A lone tyrosine stood among the aliphatic and polar side chains of a largely helical site on the target, a DinB-like domain-containing protein from Chloroflexota. The binder was a 71-residue minibinder. Nothing was measured at the bench: every structure and every effect described here was computed.

Target sequence: MNDIENLMNRLRSSRLKINDLIKNIPDEHIHLPIPNNEEGRNAGRFKTVQEVLYRFIAHEVEHTIHLTKILSALNKDMSEAKMILKELQESRAKLEGIIVTLEDGDLDRKPHSNEWSPRKIIDHLLHTEETFLSDMIIQVIEQKKLMERE

Starting binder: MDLELIEKIEKLREEIIDVAEKFPKEKHLVVRLGFLALKAYKVLVQKVDEEYKEEAEKEVDELEEALEELK

Predicted starting complex, target first:
Amino acid sequence: MNDIENLMNRLRSSRLKINDLIKNIPDEHIHLPIPNNEEGRNAGRFKTVQEVLYRFIAHEVEHTIHLTKILSALNKDMSEAKMILKELQESRAKLEGIIVTLEDGDLDRKPHSNEWSPRKIIDHLLHTEETFLSDMIIQVIEQKKLMERE
Amino acid sequence: MDLELIEKIEKLREEIIDVAEKFPKEKHLVVRLGFLALKAYKVLVQKVDEEYKEEAEKEVDELEEALEELK
Repeated sequence: MNDIENLMNRLRSSRLKINDLIKNIPDEHIHLPIPNNEEGRNAGRFKTVQEVLYRFIAHEVEHTIHLTKILSALNKDMSEAKMILKELQESRAKLEGIIVTLEDGDLDRKPHSNEWSPRKIIDHLLHTEETFLSDMIIQVIEQKKLMERE
Repeated sequence: MDLELIEKIEKLREEIIDVAEKFPKEKHLVVRLGFLALKAYKVLVQKVDEEYKEEAEKEVDELEEALEELK
């Protein structure tokens, strides 16, 4: 596993650890005061749980834009495959943002009997990715290896 | 600190404009990210101390105007 894969795994693992914590904060608790830690970085900066949570959104965006500026200034060439991969990851992030708020009890609910449940939609996306797209790409790579041996 | 929030909002507006001008291919991305931060800033500025509220709300308005112009 390379360093980029390690960093991505750490980002995902960190977020998974706090998802249920954040998700389960009741509305009557979101305004609760944050303990005054006068010796810490957060001494008096945030008054409520709500302020901390909204600040984390802004903080991540601020540094995502910062990273975008740095990488653009480095002017690295991007292959079409990398450009498409970037778009796929952005699309996956939107999907995950929708899924993260679901409860297990929501997965099999349907608005109408003729509609797909959330579980069926997610399973379809996974099946397509795992079997159709991955297998096609693997076949192309294997064909290239055979050509290079000859 | 409320003054730090005001400075962060201003800095983000300036960075988004800078990226949109210097790296036009990234404009759409940074404008979309900017709207996400704007939503969070709108909540945060309601919590600032009264002496900073007018300045904080002005910075939120200026960020919103810049994003609407760039989108």

In the starting model, the binder's second helix lay along target Tyr54, Ile57, Val61 and Ile65, while its first helix met the charged target residues Arg45, Arg55, Glu62 and Lys69. Each variant was made from the best design so far, called the parent sequence, and compared with it.

The first variant combined Lys8→Glu with Arg32→Asn, and it was predicted to bind about as tightly as the parent sequence. In the first helix, Glu8 turned a repulsion with target Arg55 into a salt bridge; in the second, Asn32 removed a positive charge near target Lys94. However, binder positions 8, 12 and 41 lost contact with target Glu62, which may have cancelled the benefit. Neither substitution was kept.

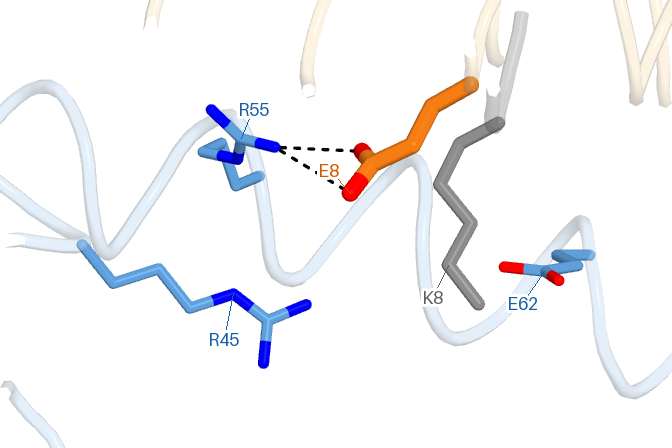
Lys8→Glu near target Arg45, Arg55 and Glu62, with the old side chain gray, the new one orange and target residues blue. Here and below, any dashes link polar atoms that lie close in one sampled model; a bond that most other predictions lack is treated as absent in the text.

Set against the parent sequence, the Phe23→Asn variant bound more weakly in the model. This loop phenylalanine had rested on target Ser72 and Ala73. Asparagine hydrogen-bonded to Ser72 but no longer reached Ala73, suggesting that a polar bond did not repay the loss of the ring's broad surface. Phe23 stayed.

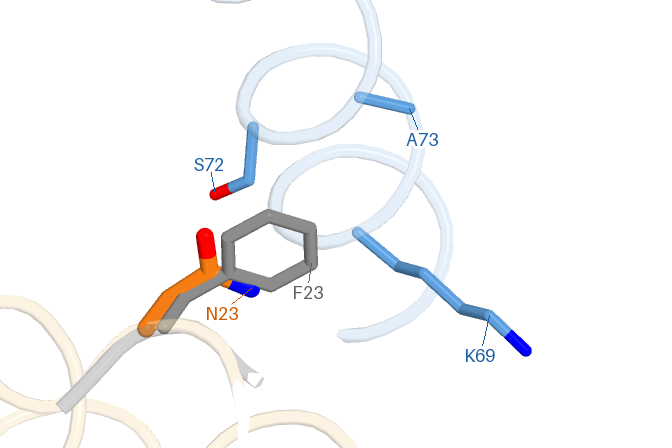
Phe23→Asn beside target Lys69, Ser72 and Ala73.

Asp49→Asn made predicted binding far weaker. Asp49, in a binder loop, had formed a salt bridge with target Lys47, and the variant could not be placed reliably on the target. Since asparagine is nearly the same size, the lost charge was the likely cause. Asp49 was retained.

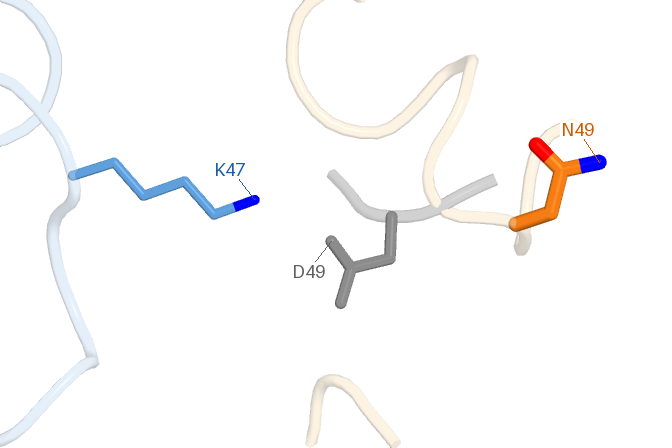
Asp49→Asn, laid onto the parent's pose, near target Lys47.

In the variant carrying Leu29→Tyr and Lys47→Leu, the modelled association was stronger than in the parent sequence. Both positions lay in the binder's second helix. Leu29 had only grazed target Thr68, Lys86 and Glu90, whereas the larger tyrosine settled against Lys86 and Glu90. Binder Leu47 gave up the lysine's hydrogen bond to target Gln50 but lay against both Gln50 and Glu51. Better packing at either position could explain the gain, and both substitutions were carried forward.

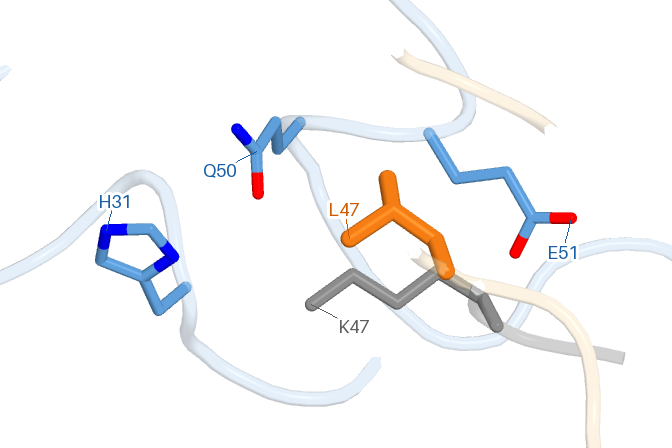
Binder Lys47→Leu with target His31, Gln50 and Glu51.

Introduced into this new parent sequence, Met1→Ser produced a gain in predicted binding. The binder's first residue kept its backbone hydrogen bond with target Arg45 and added a backbone-mediated bond to target Arg55. Nearby, binder Leu5 came against Arg55, and binder Lys8 left that arginine's vicinity to pair with target Glu62. The smaller residue may have let the start of the helix seat better. This variant became the parent sequence.

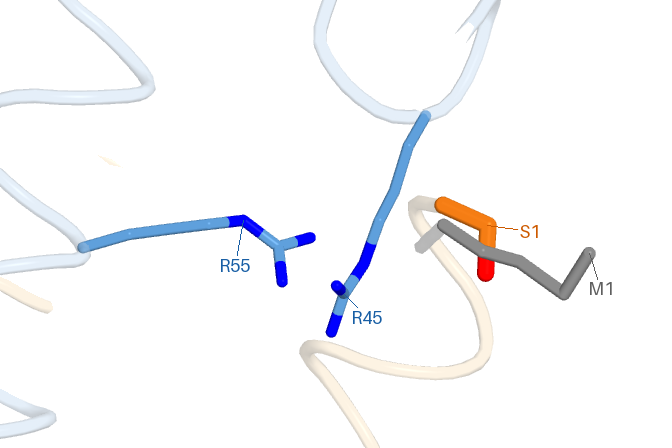
Met1→Ser with target Arg45 and Arg55.

Leu47→Ala was evaluated next, and the resulting binder was predicted to be far looser than the parent sequence. Leucine had covered target Gln50 and Glu51; with alanine, no dependable binding arrangement emerged. A methyl group was probably too short to support this end of the second helix, so Leu47 stayed.

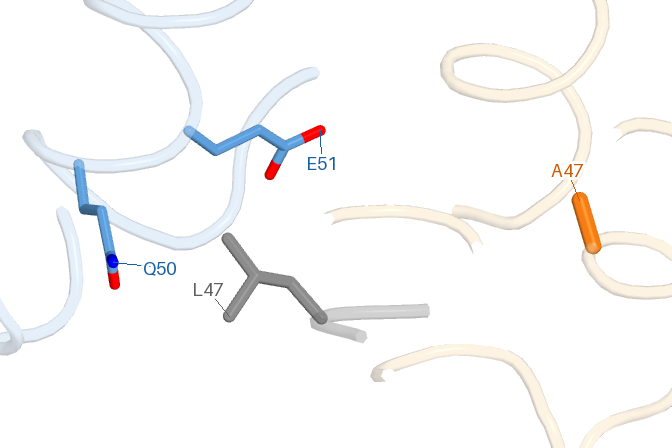
Leu47→Ala, laid onto the parent's pose, near target Gln50 and Glu51.

Compared side by side, the Phe23→Tyr variant and the parent sequence were computed to bind about equally. Tyrosine lay over target Ser72 and Ala73 just as phenylalanine had, consistent with the ring doing the work and the hydroxyl adding little. The substitution was not adopted.

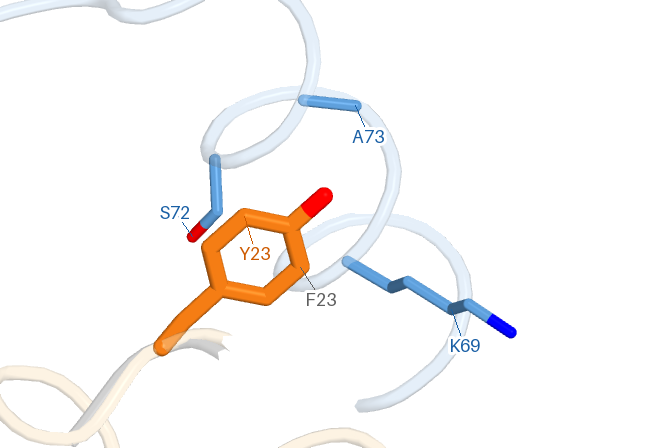
Phe23→Tyr beside target Lys69, Ser72 and Ala73.

Glu26→Gln made no appreciable difference to predicted binding. Acid and amide both leaned on target Thr68 from the second helix, so that contact apparently did not need a negative charge. Binder Tyr29 shifted from target Thr64 to Thr68 with no evident net effect. Glu26 remained.

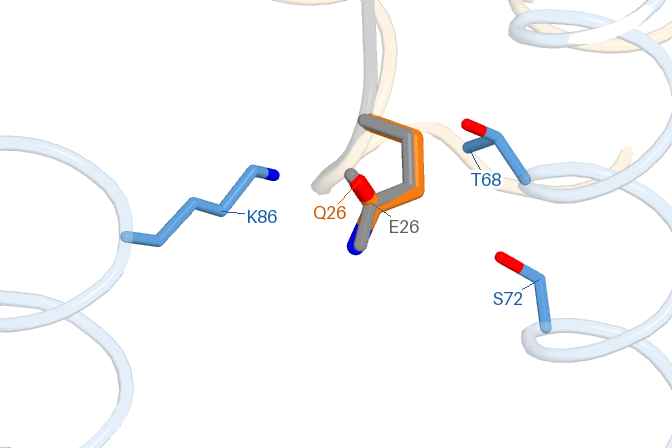
Glu26→Gln with target Thr68, Ser72 and Lys86.

In the Asp2→Tyr variant, the computed hold on the target was weaker than in the parent sequence. Asp2, early in the first helix, had formed a salt bridge with target Lys47 despite sitting near target Glu51. Tyrosine touched that lysine and hydrogen-bonded to Glu51, but the ion pair was gone, as were the contacts of binder Ser1 and Leu5. Those losses probably outweighed the relief from repulsion, and Asp2 was kept.

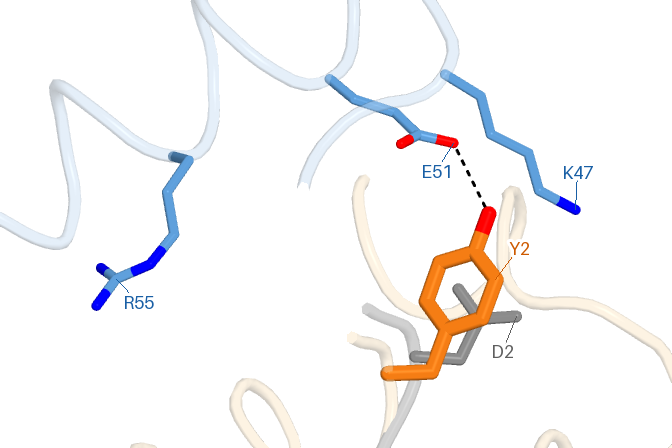
Asp2→Tyr with target Lys47, Glu51 and Arg55.

Introduced together into the parent sequence, Asp2→Ser and Glu4→Ser produced a loss in predicted binding. The salt bridges from Asp2 to target Lys47 and from Glu4 to target Arg45 and Arg55 disappeared, and neither serine found a lasting partner. This basic patch seemed to favor acids, although the cost could not be divided between the substitutions. Both were dropped.

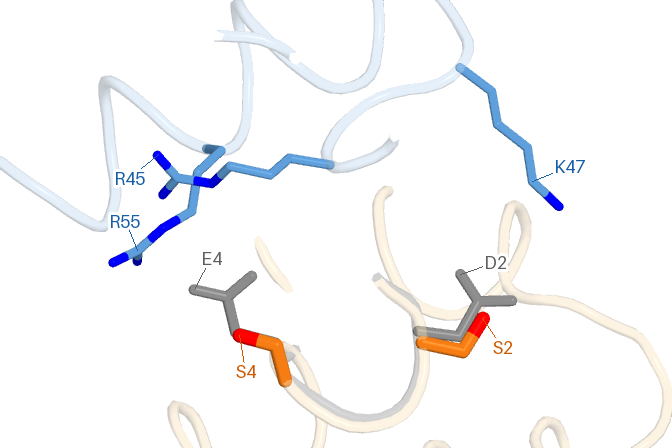
Asp2→Ser and Glu4→Ser with target Arg45, Lys47 and Arg55.

Val19→Phe was evaluated with Leu47→Asn, and the result was a looser binder in the model than the parent sequence. In the first helix, Phe19 extended valine's contact with target Lys69 to Thr68 and Ser72, while binder Glu26 lost its contact with Thr68. Asn47 exchanged leucine's packing for hydrogen bonds with target Lys47 and Gln50. Either crowding by the ring or loss of the leucine could have been responsible, and neither substitution was kept.

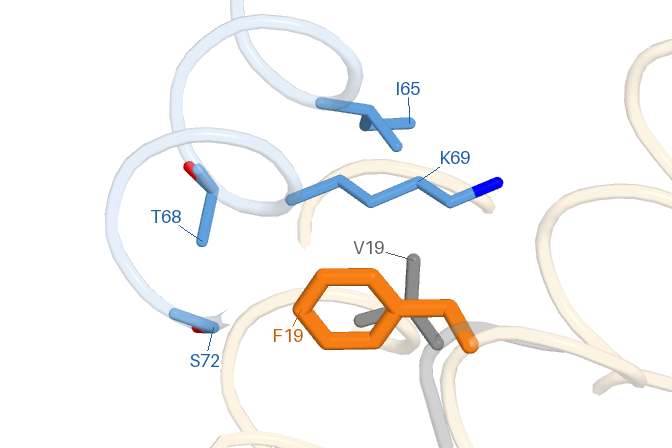
Val19→Phe among target Ile65, Thr68, Lys69 and Ser72.

Against the parent sequence, the variant with Ser1→Lys and Glu26→Asp was predicted to bind more weakly. Lys1 merely brushed target Gly44 and Arg45, without serine's hydrogen bonds. Asp26 still touched target Thr68 and added a hydrogen bond to Ser72. The contacts pointed toward the lysine, a positive charge beside a basic patch, but neither substitution was tested alone. Both were discarded.

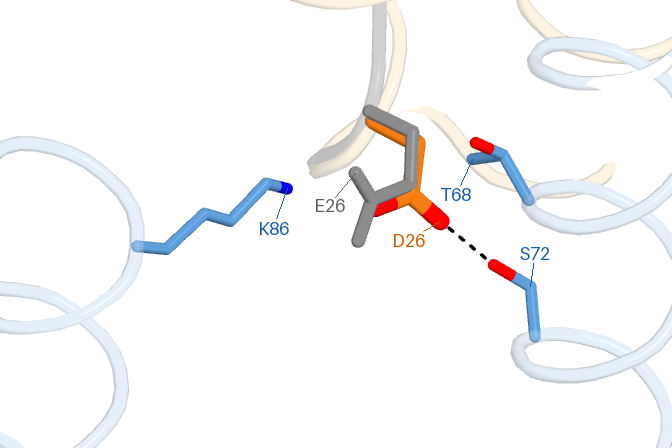
Glu26→Asp with target Thr68, Ser72 and Lys86.

Leu12→Trp together with Arg32→Val left modelled binding about the same. Where leucine had touched only target Glu62 from the first helix, tryptophan hydrogen-bonded to it and also reached Ile65 and His66. Meanwhile, Val32 could not keep arginine's salt bridge to target Glu90, and binder Lys8 lost its own to Glu62. Gains and losses may have balanced, and the parent sequence stood.

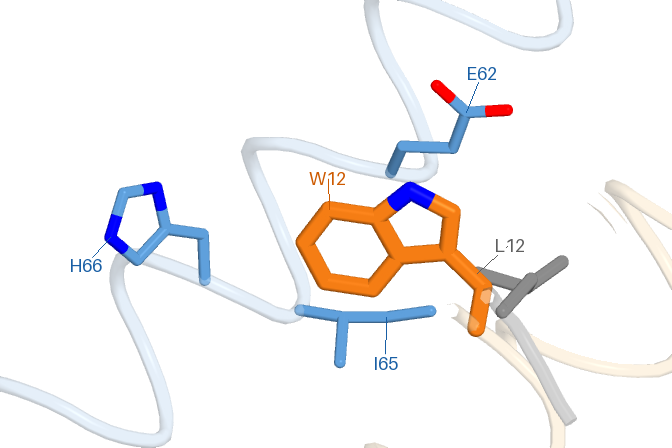
Leu12→Trp with target Glu62, Ile65 and His66.

In the Leu44→Met variant, predicted binding was about as strong as in the parent sequence. Methionine preserved this second-helix position's contacts with target Tyr54 and Arg55, though not with Glu51. Several first-helix contacts rearranged as well, but a flexible hydrophobic side chain of similar size appeared to serve adequately. Leu44 was retained.

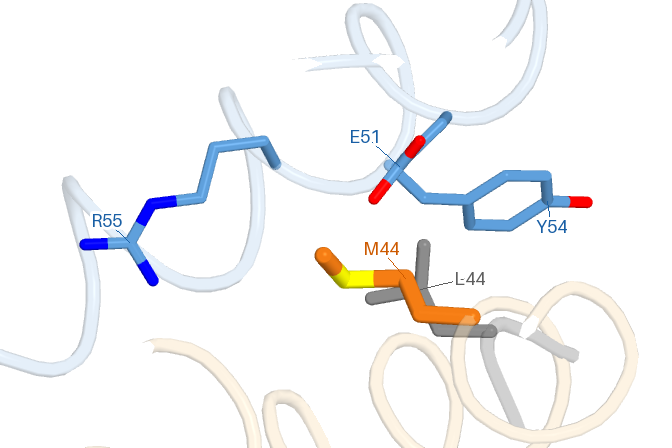
Leu44→Met with target Glu51, Tyr54 and Arg55.

Introduced into the parent sequence, Phe23→Tyr and Leu36→Arg produced essentially no net change in computed binding. The loop's ring again covered target Ser72 and Ala73. In the second helix, Arg36 lay against target Val61 as leucine had, presumably using the hydrocarbon portion of its side chain. Neither substitution was carried forward.

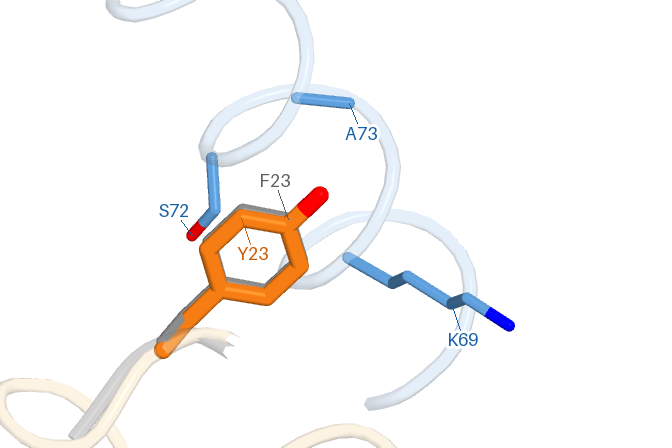
Phe23→Tyr near target Lys69, Ser72 and Ala73.

When Phe23→Pro was evaluated, the resulting binder was predicted to be far looser than the parent sequence. Proline made no sustained contact in place of the ring's hold on target Ser72 and Ala73. Binder Ile16 and Val19 also came away from target Ile65 and Lys69, respectively, and binder Tyr29 from target Thr64. Proline's constrained backbone may have distorted the loop and disturbed both flanking helices. Phe23 stayed.

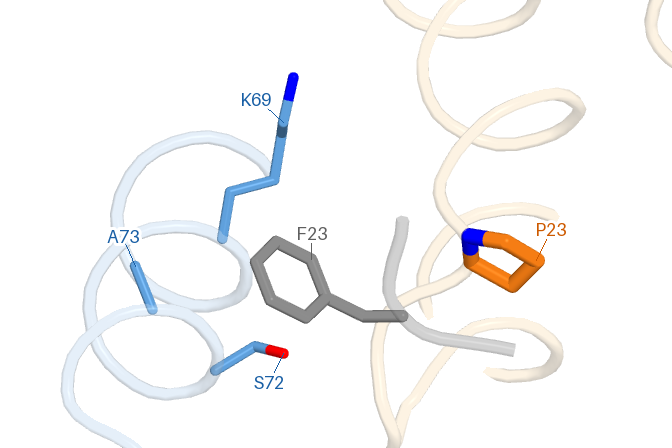
Phe23→Pro beside target Lys69, Ser72 and Ala73.

The best design overall carried Met1→Ser, Leu29→Tyr and Lys47→Leu. It was predicted to bind far better than the starting binder, with a confidently modelled interface.

Final binder: SDLELIEKIEKLREEIIDVAEKFPKEKHYVVRLGFLALKAYKVLVQLVDEEYKEEAEKEVDELEEALEELK

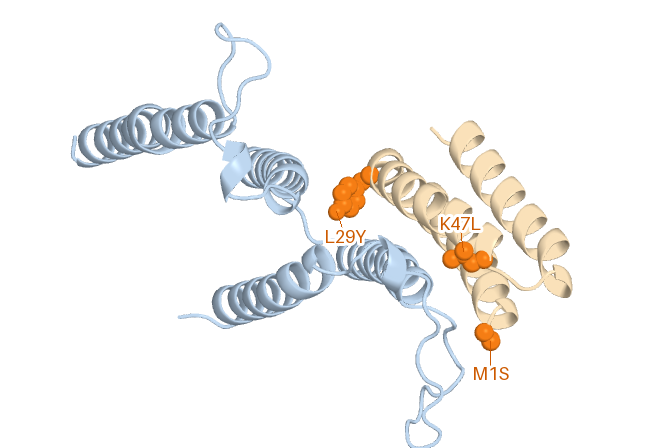
The whole final complex, with the target pale blue, the binder pale orange and the side chains that differ from the start as orange spheres.

Taken together, the predictions favored acidic binder residues facing the target's basic patch of Arg45, Lys47 and Arg55: Asp49, Asp2 and possibly Glu4, which was never changed alone. Serine at binder position 1 was preferred to methionine. At position 47 they favored a side chain long enough to cover target Gln50 and Glu51, such as leucine, and at position 23 an aromatic ring over target Ser72 and Ala73. Binder Tyr29 reached target Lys86 and Glu90, although its benefit was never separated from that of Leu47.

Between these anchors, binder Ile16, Val30, Leu33, Leu36, Ala37, Ala40, Val43 and Leu44 covered the target's hydrophobic strip from Tyr54 to Ile65. Most went untested, but the models tolerated methionine at 44 and arginine at 36, as well as glutamine at nearby position 26. They disfavored removing the acid at 2 or 49, shortening 47 to alanine, and replacing the ring at 23 with asparagine or, above all, proline. New hydrogen bonds or extra bulk did not reliably improve predicted binding when established salt bridges or packing were lost in exchange.